User: The target is a DUF2513 domain-containing protein from Parasutterella: MRLDWNLIRTILAHVEAETIKEFLQDMDSLSIWGEGKSPWERLDEKQKTLKSVLGHFEILLDAGILKNGQVTRRSDGSFEFWDFQGVYISMSGHDLLDALRDKTIWEKIKRMSKRSGVSLSWEFIKAAIPIAIQQALKNVS

The starting design is a 63-residue minibinder: GRYFVIVEIIKEGGVYYRLAEAEIDDKAVPPDGDLRDSKVLVRVKDAGLPEMEAQVVIFRPLN

Co-folded model of the target and the binder:
């Protein structure tokens, strides 16, 4: 699964605001009825979106960016259970969220990844955040 | 017969839809396969909840 950093920012923002339950409910409760697409197509799109969100939660928990959440899979790899009551952002997760929200900092981090040829991983971003901040401070005058 | 179905679940926070597979008496299935007020219930699992019965709103035969 390719990481979607816009989705990660959205997830972290909802965890910070304590609205993650509502975010998931809103996404999951979208109607399957309407014109242009069949209910099967609409449900498939919703299930793909849910799988992407849960996969990102799983990665964020594994990386220690989020704490106190649960995502479990069945033996066939499908998601079985998730619970985000009491989930919170770690200190490093707050650093990531701050970087993702600041367009100047985030664009700088992406440029550093592209220029160096190093993929945009969590380990790269952790190392890049202080460098990008320092460069942004040089431009304040 | 065996069917792919879409079921409607009403719970806290709204109305939800799920895909399931179920064994359903062919005589209970509407001719067009799309009946929002169907009387057919199937047992489904939703994450974090015990198995429950849910109203089938769309039917598609398995190939």
């Amino acid at each position: 699964m390719r990481l979607d950093w816009n989705l990660i920012r959205t997830i972290l923002a909802h965890v910070e605001a304590e609205t993650i339950k509502e975010f998931l409910q809103d996404m999951d409760s979208l109607s399957i009825w309407g014109e242009g697409k069949s209910p099967w197509e609409r449900l498939d799109e919703k299930q793909k979106t849910l799988k992407s969100v849960l996969g990102h939660f799983e990665i964020l928990l594994d990386a220690g960016i989020l704490k106190n959440g649960q995502v479990t899979r069945r033996s066939d790899g499908s998601f079985e259970f998730w619970d985000f009551q009491g989930v919170y952002i770690s200190m490093s997760g707050h650093d990531l969220l701050d970087a993702l929200r600041d367009k100047t900092i985030w664009e700088k981090i992406k440029r550093m990844s592209k220029r160096s040829g190093v993929s945009l991983s969590w380990e790269f971003i952790k190392a890049a955040i202080p460098i990008a901040i320092q460069q942004a401070l040089k431009n304040v005058s | 017969g065996r069917y792919f179905v879409i079921v409607e679940i009403i719970k806290e926070g709204g109305v939800y839809y799920r895909l399931a597979e179920a064994e359903i008496d062919d005589k209970a299935v509407p001719p067009d396969g799309d009946l929002r007020d169907s009387k057919v219930l199937v047992r489904v699992k939703d994450a974090g909840l015990p198995e429950m019965e849910a109203q089938v709103v769309i039917f598609r035969p398995l190939n």

Where do they meet?

Advisor: The binder's strands lie against a largely helical site. Binder Ile6 sits among target Ile32, Pro39, Trp40 and Leu43, and binder Phe4, Leu19, Ile58 and Arg60 also gather around that tryptophan. Binder Tyr17 hydrogen-bonds to target Trp33, binder Arg18 forms a salt bridge with target Asp28, and a binder loop reaches target Trp82. Every structure and binding effect described here is computed, not measured. Each trial builds on the current lead, the best design so far, and is compared with it.

User: Binder Phe4, in strand 1, rests against target Trp40. What is the impact of p.Phe4Val on binding strength?

Advisor: Predicted binding strength is essentially unaffected, so the starting design remains the current lead. Valine still reaches Trp40, which suggests that this contact does not require an aromatic ring.

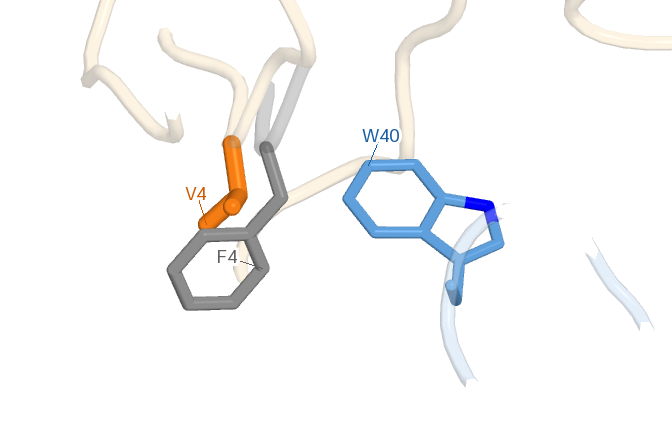
Binder p.Phe4Val beside target Trp40, with the old side chain gray, the new one orange and the target blue. Dashes in these pictures mark polar contacts in a single prediction; the description keeps to bonds found in a majority of the models.

User: Binder loop residue Ala47 touches target Trp82, and Arg60 in strand 4 lies against target Trp40. Is binding enhanced by p.Ala47His with p.Arg60Trp?

Advisor: No, it is predicted to diminish, and neither mutation is kept. The variant cannot be placed reliably on the target, so its contacts are unknown. Either new ring might be hard to accommodate.

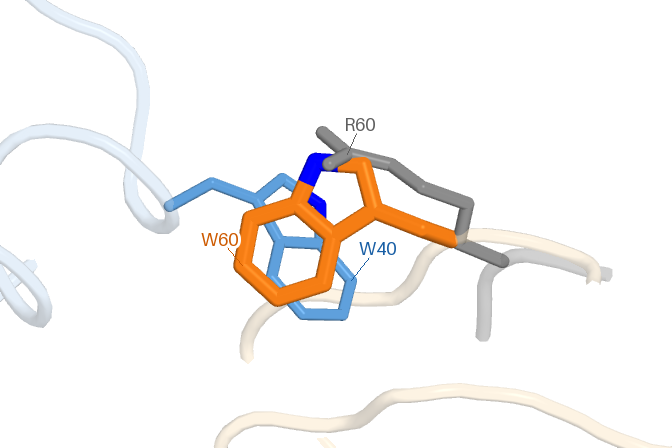
Binder p.Arg60Trp near target Trp40, with the variant laid onto the earlier design's pose.

User: Binder Phe4 contacts target Trp40, while Gly14 in strand 2 has no steady partner. Would p.Phe4Lys with p.Gly14Arg make the binder better?

Advisor: Probably, yes. The predicted gain is large, and this variant becomes the current lead. Lys4 keeps the Trp40 contact, while Arg14 leans on target Gln25, forms a salt bridge with target Asp26 and hydrogen-bonds to target Ser29. This new polar attachment is a plausible reason, although the trial does not separate the mutations.

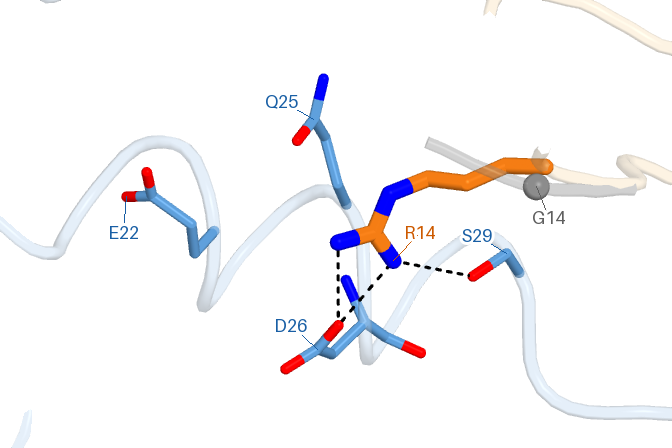
Binder p.Gly14Arg with target Glu22, Gln25, Asp26 and Ser29.

User: Binder loop residue Arg36 grazes target Trp33, and Arg60 meets target Trp40. Is the variant with p.Arg36Ala and p.Arg60Leu predicted to be the better binder?

Advisor: No, it is predicted worse, and the current lead stands. Ala36 has no stable contact, while Leu60 still meets Trp40. Losing the light Trp33 contact may matter, or leucine may suit Trp40 less well than arginine does.

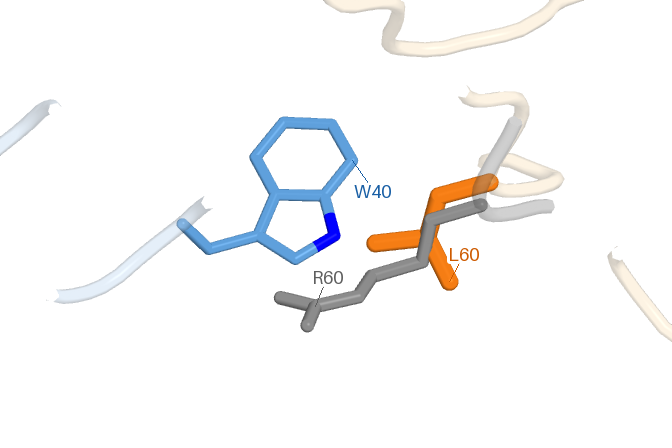
Binder p.Arg60Leu beside target Trp40.

User: Characterise the binding outcome of p.Arg60Ile alone, at that same contact with target Trp40.

Advisor: Modelled binding is impaired, so the mutation is dropped. Ile60 only skims Trp40, and binder Lys4 loses its contact with that ring too. A long, positively charged side chain can lie favorably against an aromatic face, which a short, branched one probably cannot imitate.

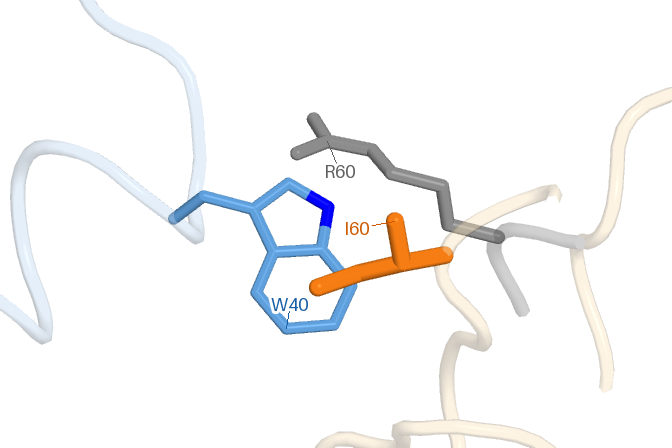
Binder p.Arg60Ile beside target Trp40.

User: Binder Arg14 engages target Gln25, Asp26 and Ser29, and binder Ala47 touches target Trp82. If we introduce p.Arg14His and p.Ala47Ile, should we expect improvement?

Advisor: No, expect a steep decline, and the current lead stays. His14 retains Gln25 but loses the salt bridge and hydrogen bond. Ile47 still meets Trp82, while binder Tyr17 stops nestling against target Trp33. The lost polar contacts may contribute, as may the added bulk in the loop.

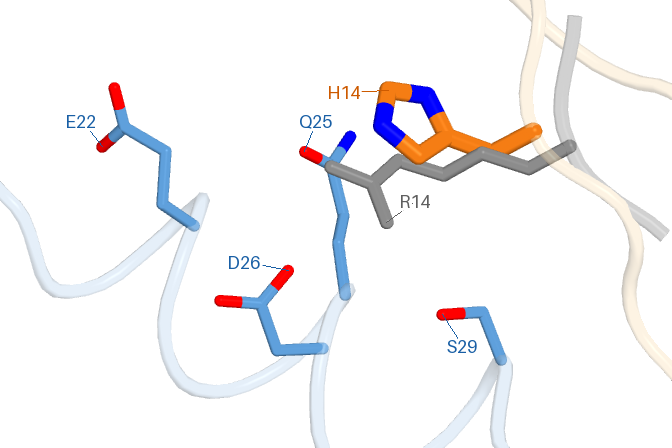
Binder p.Arg14His with target Glu22, Gln25, Asp26 and Ser29.

User: Binder Arg18 in strand 2 pairs with target Asp28, and Val57 in strand 4 contacts target Trp33. Identify the impact of p.Arg18Lys with p.Val57Pro.

Advisor: Computed binding strength decreases sharply, and both are discarded. No trustworthy bound arrangement emerges. Proline lacks the backbone hydrogen used in strand pairing and could distort the sheet, while lysine might reach Asp28 less well, but both explanations are conjecture.

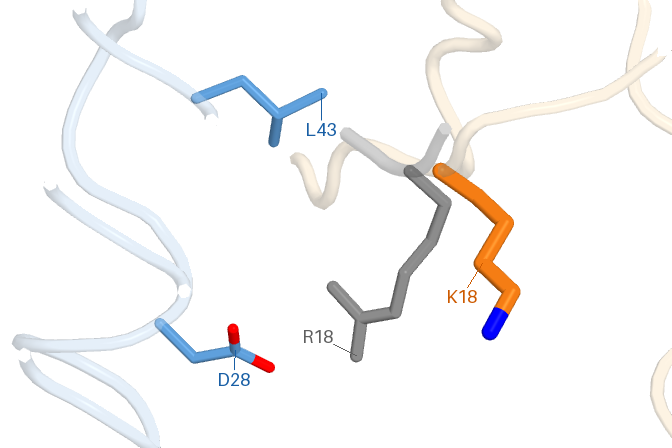
Binder p.Arg18Lys with target Asp28 and Leu43.

User: In binder strand 2, Leu19 touches target Trp40 and Leu43, and Arg14 holds target Gln25, Asp26 and Ser29. Do p.Arg14Gln and p.Leu19His enhance binding?

Advisor: No, predicted binding is diminished, so neither carries forward. Gln14 makes only a glancing contact with Ser29, and His19 keeps the leucine's neighbors. The cost could come from the missing salt bridge, from a more polar ring on a hydrophobic patch, or from both.

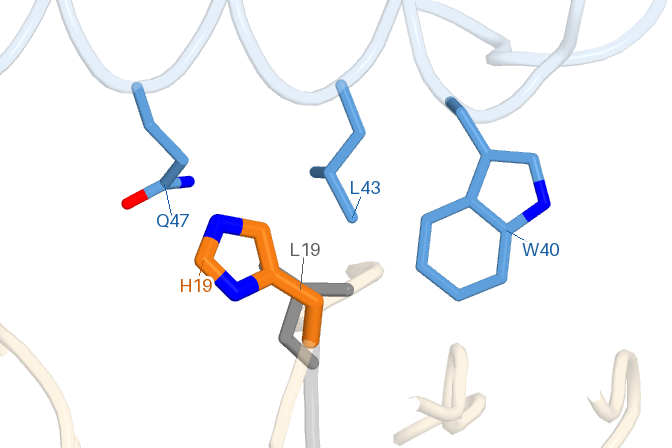
Binder p.Leu19His with target Trp40, Leu43 and Gln47.

User: Binder Arg60 lies along target Trp40. Would p.Arg60Lys make the binder better?

Advisor: Probably not; it looks unchanged in the prediction, and the current lead keeps arginine. Lys60 maintains the Trp40 contact. Set beside the isoleucine result, this suggests that length and positive charge matter more than arginine's particular head group.

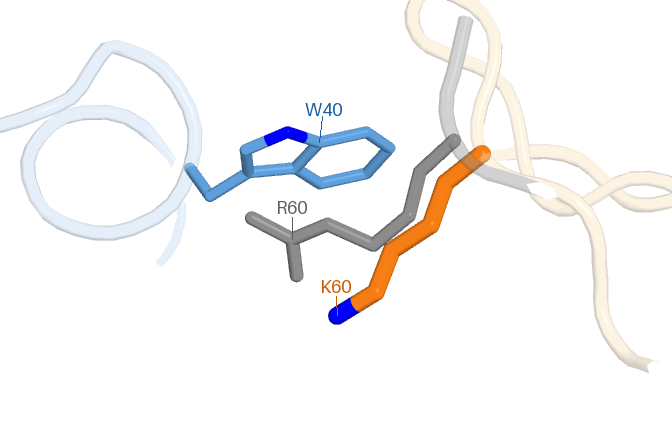
Binder p.Arg60Lys beside target Trp40.

User: Binder Leu19 contacts target Trp40 and Leu43, and binder loop residue Asp46 brushes target Arg74. Is p.Leu19Phe with p.Asp46Ala predicted to give the better binder?

Advisor: Yes, it is predicted better, and both mutations enter the current lead. Phe19 keeps the old contacts and extends to target Asp44 and Gln47. Ala46 still only brushes Arg74, but nearby binder Gly48 gains a backbone-to-backbone hydrogen bond with target Glu80. Broader coverage of the helix and a better-seated loop could each contribute.

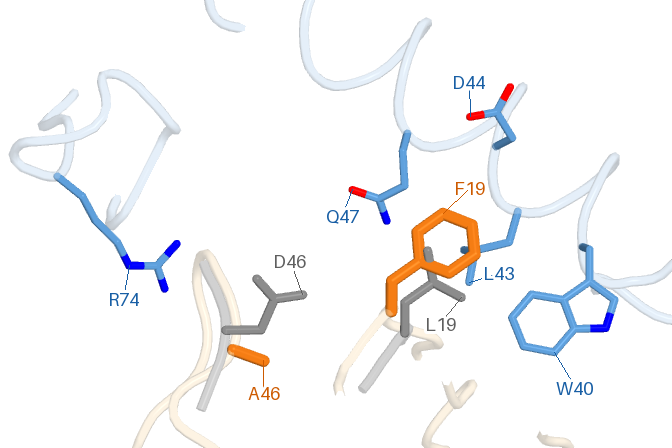
Binder p.Leu19Phe and p.Asp46Ala with target Trp40, Leu43, Asp44, Gln47 and Arg74.

User: In that binder loop, Lys45 has a backbone hydrogen bond with target Arg74. Characterise the outcome of p.Lys45Asp.

Advisor: Predicted binding is severely impaired, so lysine stays. Asp45 gains a salt bridge with Arg74, yet the bond from binder Gly48 to target Glu80 disappears, and binder Tyr17 and Arg36 lose their packing against target Trp33. Aspartate may repel Glu80 and shift the binder, costing more than the new charge pair supplies.

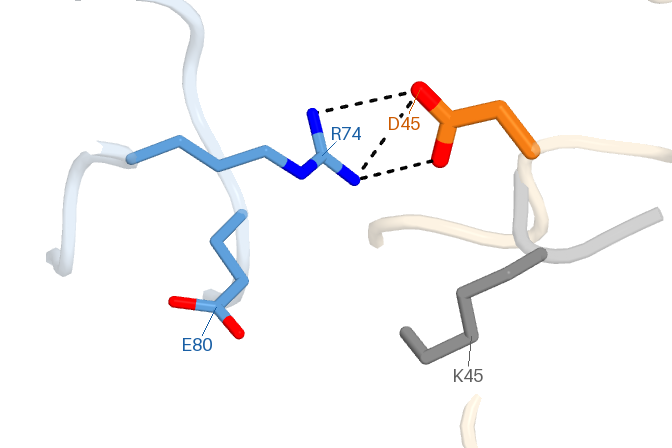
Binder p.Lys45Asp with target Arg74 and Glu80.

User: Binder Ile6 in strand 1 sits among target Ile32, Pro39, Trp40 and Leu43, and binder Lys45 bonds to target Arg74. Should we expect improvement from p.Ile6Lys with p.Lys45Gln?

Advisor: No, expect a large decline, and the pair is set aside. The variant's placement is too uncertain to assign contacts. Burying a charge in that hydrophobic cluster is a likely penalty, though the loop mutation may share the blame.

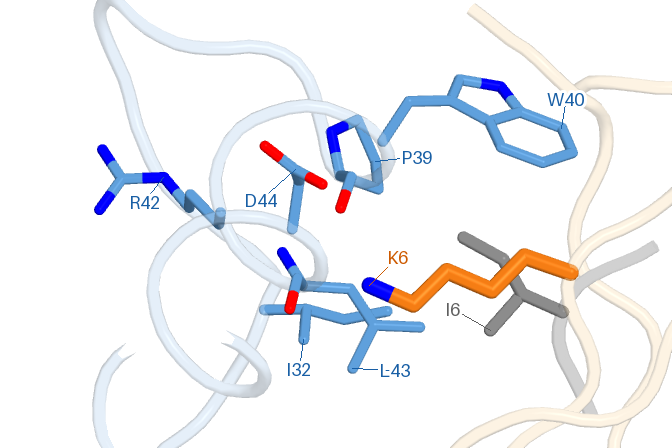
Binder p.Ile6Lys, laid onto the earlier design's pose, with target Ile32, Pro39, Trp40 and Leu43.

User: Binder Arg14 engages target Gln25, Asp26 and Ser29, while binder Phe19 covers target Trp40, Leu43, Asp44 and Gln47. How do p.Arg14Ala and p.Phe19Tyr affect binding strength?

Advisor: Computed binding strength is about the same, so the current lead holds. Ala14 keeps only Gln25. Tyr19 contacts Trp40 and Leu43 and hydrogen-bonds to Asp44 and the Trp40 backbone. Binder Tyr16 loses touch with target Ser29, and binder Ile58 with target Pro39. Tyrosine's new bonds may offset the losses, or Arg14 may matter less than its contacts suggest.

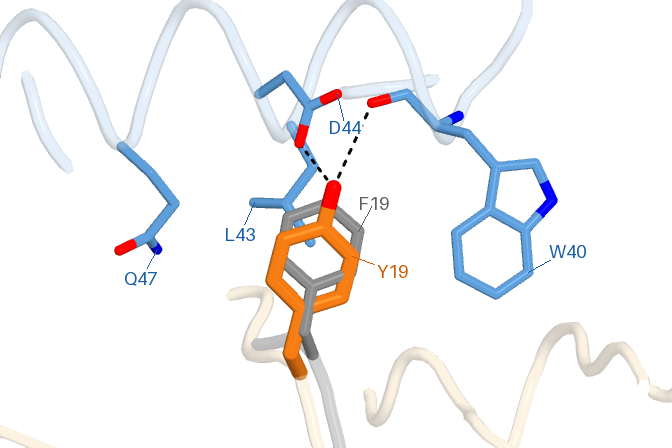
Binder p.Phe19Tyr with target Trp40, Leu43, Asp44 and Gln47.

User: Binder Gly1 opens strand 1 with no lasting target contact, and binder Ala47 meets target Trp82. Is binding enhanced by p.Gly1Met with p.Ala47Pro?

Advisor: No, it is predicted to be essentially unaltered, and neither is adopted. Met1 finds no steady partner, and Pro47 preserves the Trp82 contact. The loop seems able to accommodate a compact proline.

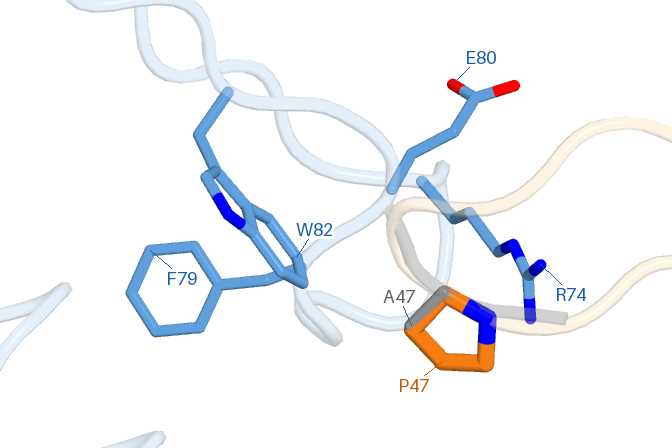
Binder p.Ala47Pro with target Arg74, Phe79, Glu80 and Trp82.

User: Binder Arg14 still holds the patch around target Asp26, and binder Phe19 spans target Trp40 to Gln47. Would p.Arg14Lys with p.Phe19Leu make the binder better?

Advisor: Probably not; the prediction looks far worse, and the current lead is retained. There is no dependable bound structure to explain why. Leucine covers less of the helix in earlier designs, but those still dock, so lysine or the combination may add to the damage despite the conserved charge.

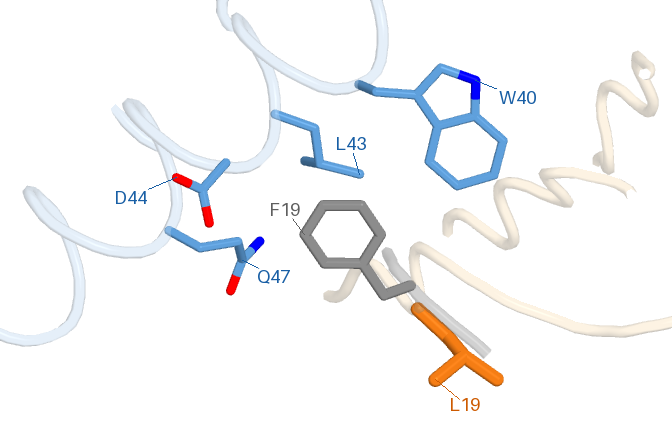
Binder p.Phe19Leu, laid onto the earlier design's pose, with target Trp40, Leu43, Asp44 and Gln47.

User: Binder Arg36 rests on target Trp33, and Ile58 in strand 4 on target Pro39 and Trp40. Is the variant with p.Arg36Phe and p.Ile58Tyr predicted to bind better?

Advisor: No, it is predicted comparable and is not carried forward. Each aromatic replacement keeps its predecessor's partners. Both positions appear to have room for a ring, with no evident net benefit.

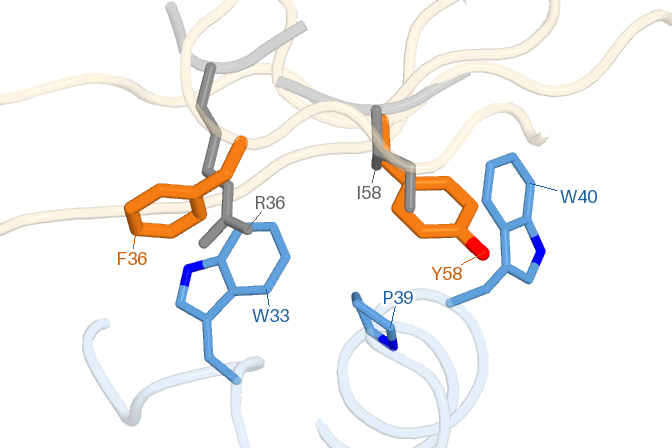
Binder p.Ile58Tyr and p.Arg36Phe with target Trp33, Pro39 and Trp40.

User: Binder Lys4 touches target Trp40, and binder Val57 touches target Trp33. Characterise the outcome of p.Lys4Arg with p.Val57Thr.

Advisor: Modelled binding is about unchanged, leaving the current lead in place. Both contacts persist, probably because arginine preserves a long, positive side chain and threonine preserves valine's branched, strand-friendly shape.

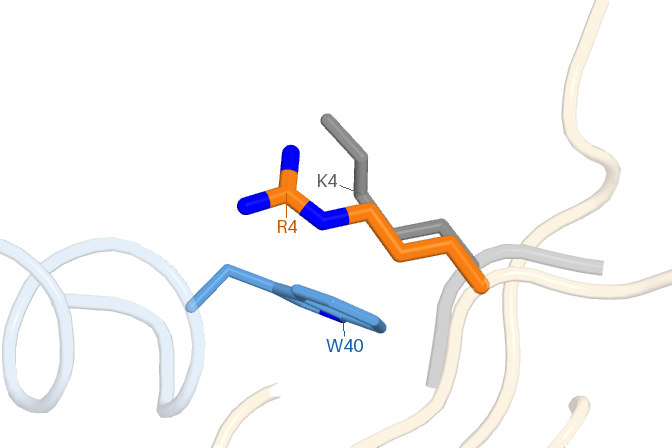
Binder p.Lys4Arg beside target Trp40.

User: Binder Phe59, in strand 4, makes only marginal contact with target Trp40. If we introduce p.Phe59Ala, should we expect the binder to improve?

Advisor: Yes, improvement is expected, and this becomes the current lead. Ala59 is similarly peripheral, while binder Tyr17 loses its packing against target Trp33 and binder Ile58 loses target Pro39. The contacts do not explain the gain. Removing the bulky ring might let the sheet settle differently.

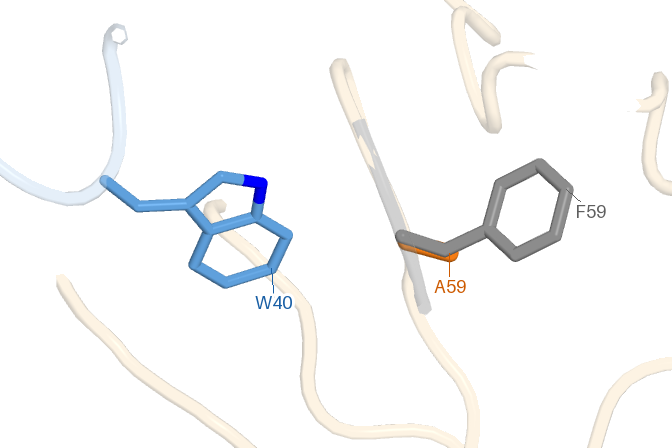
Binder p.Phe59Ala beside target Trp40.

User: Binder Ala59 grazes target Trp40, and binder Arg60 lies against it. Identify the impact of p.Ala59Gly with p.Arg60Lys.

Advisor: Predicted binding strength is effectively unaffected, and the current lead stays. Gly59 remains at the fringe of Trp40, and Lys60 keeps its contact. This fits a position 59 that needs no bulk and a position 60 that accepts either long, positive side chain.

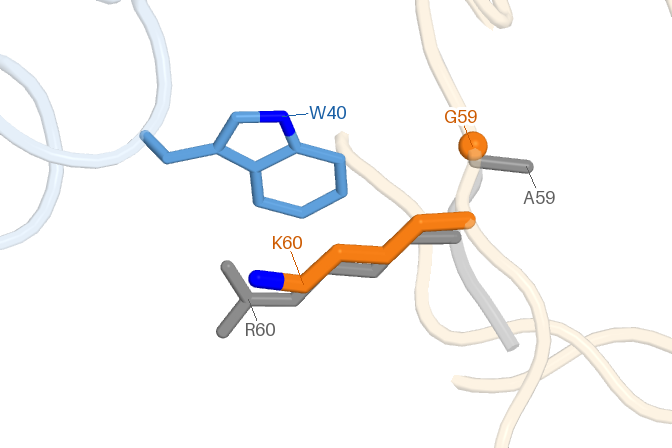
Binder p.Arg60Lys and p.Ala59Gly beside target Trp40.

User: Which design ranks best overall?

Advisor: The one carrying p.Phe4Lys, p.Gly14Arg, p.Leu19Phe, p.Asp46Ala and p.Phe59Ala. It is predicted to bind far better than the start, with a confidently modelled interface.

Its sequence is: GRYKVIVEIIKEGRVYYRFAEAEIDDKAVPPDGDLRDSKVLVRVKAAGLPEMEAQVVIARPLN

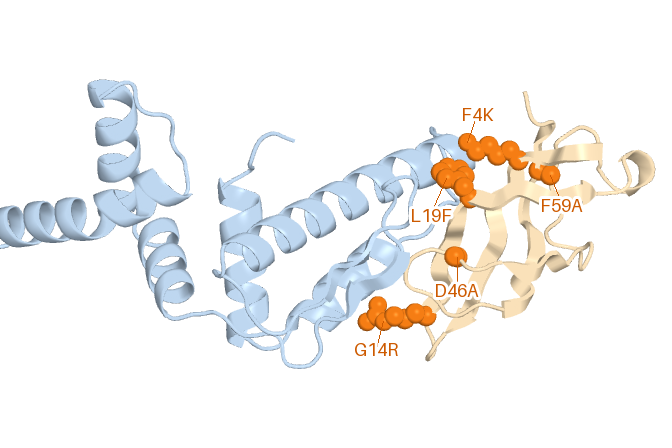
The whole final complex, with the target pale blue, the binder pale orange and the side chains that differ from the start as orange spheres.

User: What does this target want from a binder?

Advisor: The predictions favor covering the surface around target Trp40 and Leu43 with a hydrophobic side chain at binder position 6, an aromatic one at 19, and arginine or lysine at 60. Binder position 59 does better small, while 4, 36 and 58 tolerate some variety. Binder Tyr17 and Val57 meet target Trp33, with threonine also tolerated at 57.

At the polar edge, the best design pairs binder Arg14 with target Asp26 and binder Arg18 with target Asp28, although binder Ala14 with Tyr19 fares comparably. In the binder loop, the predictions favor Lys45, a compact residue at 47 against target Trp82, and a backbone bond from Gly48 to target Glu80.

They argue directly against aspartate at binder position 45 and isoleucine at 60. With less certainty, because these mutations come in pairs, they also discourage a charge at 6, proline at 57, histidine at 19, bulk at 47, leucine or tryptophan at 60, and histidine, glutamine or lysine at 14.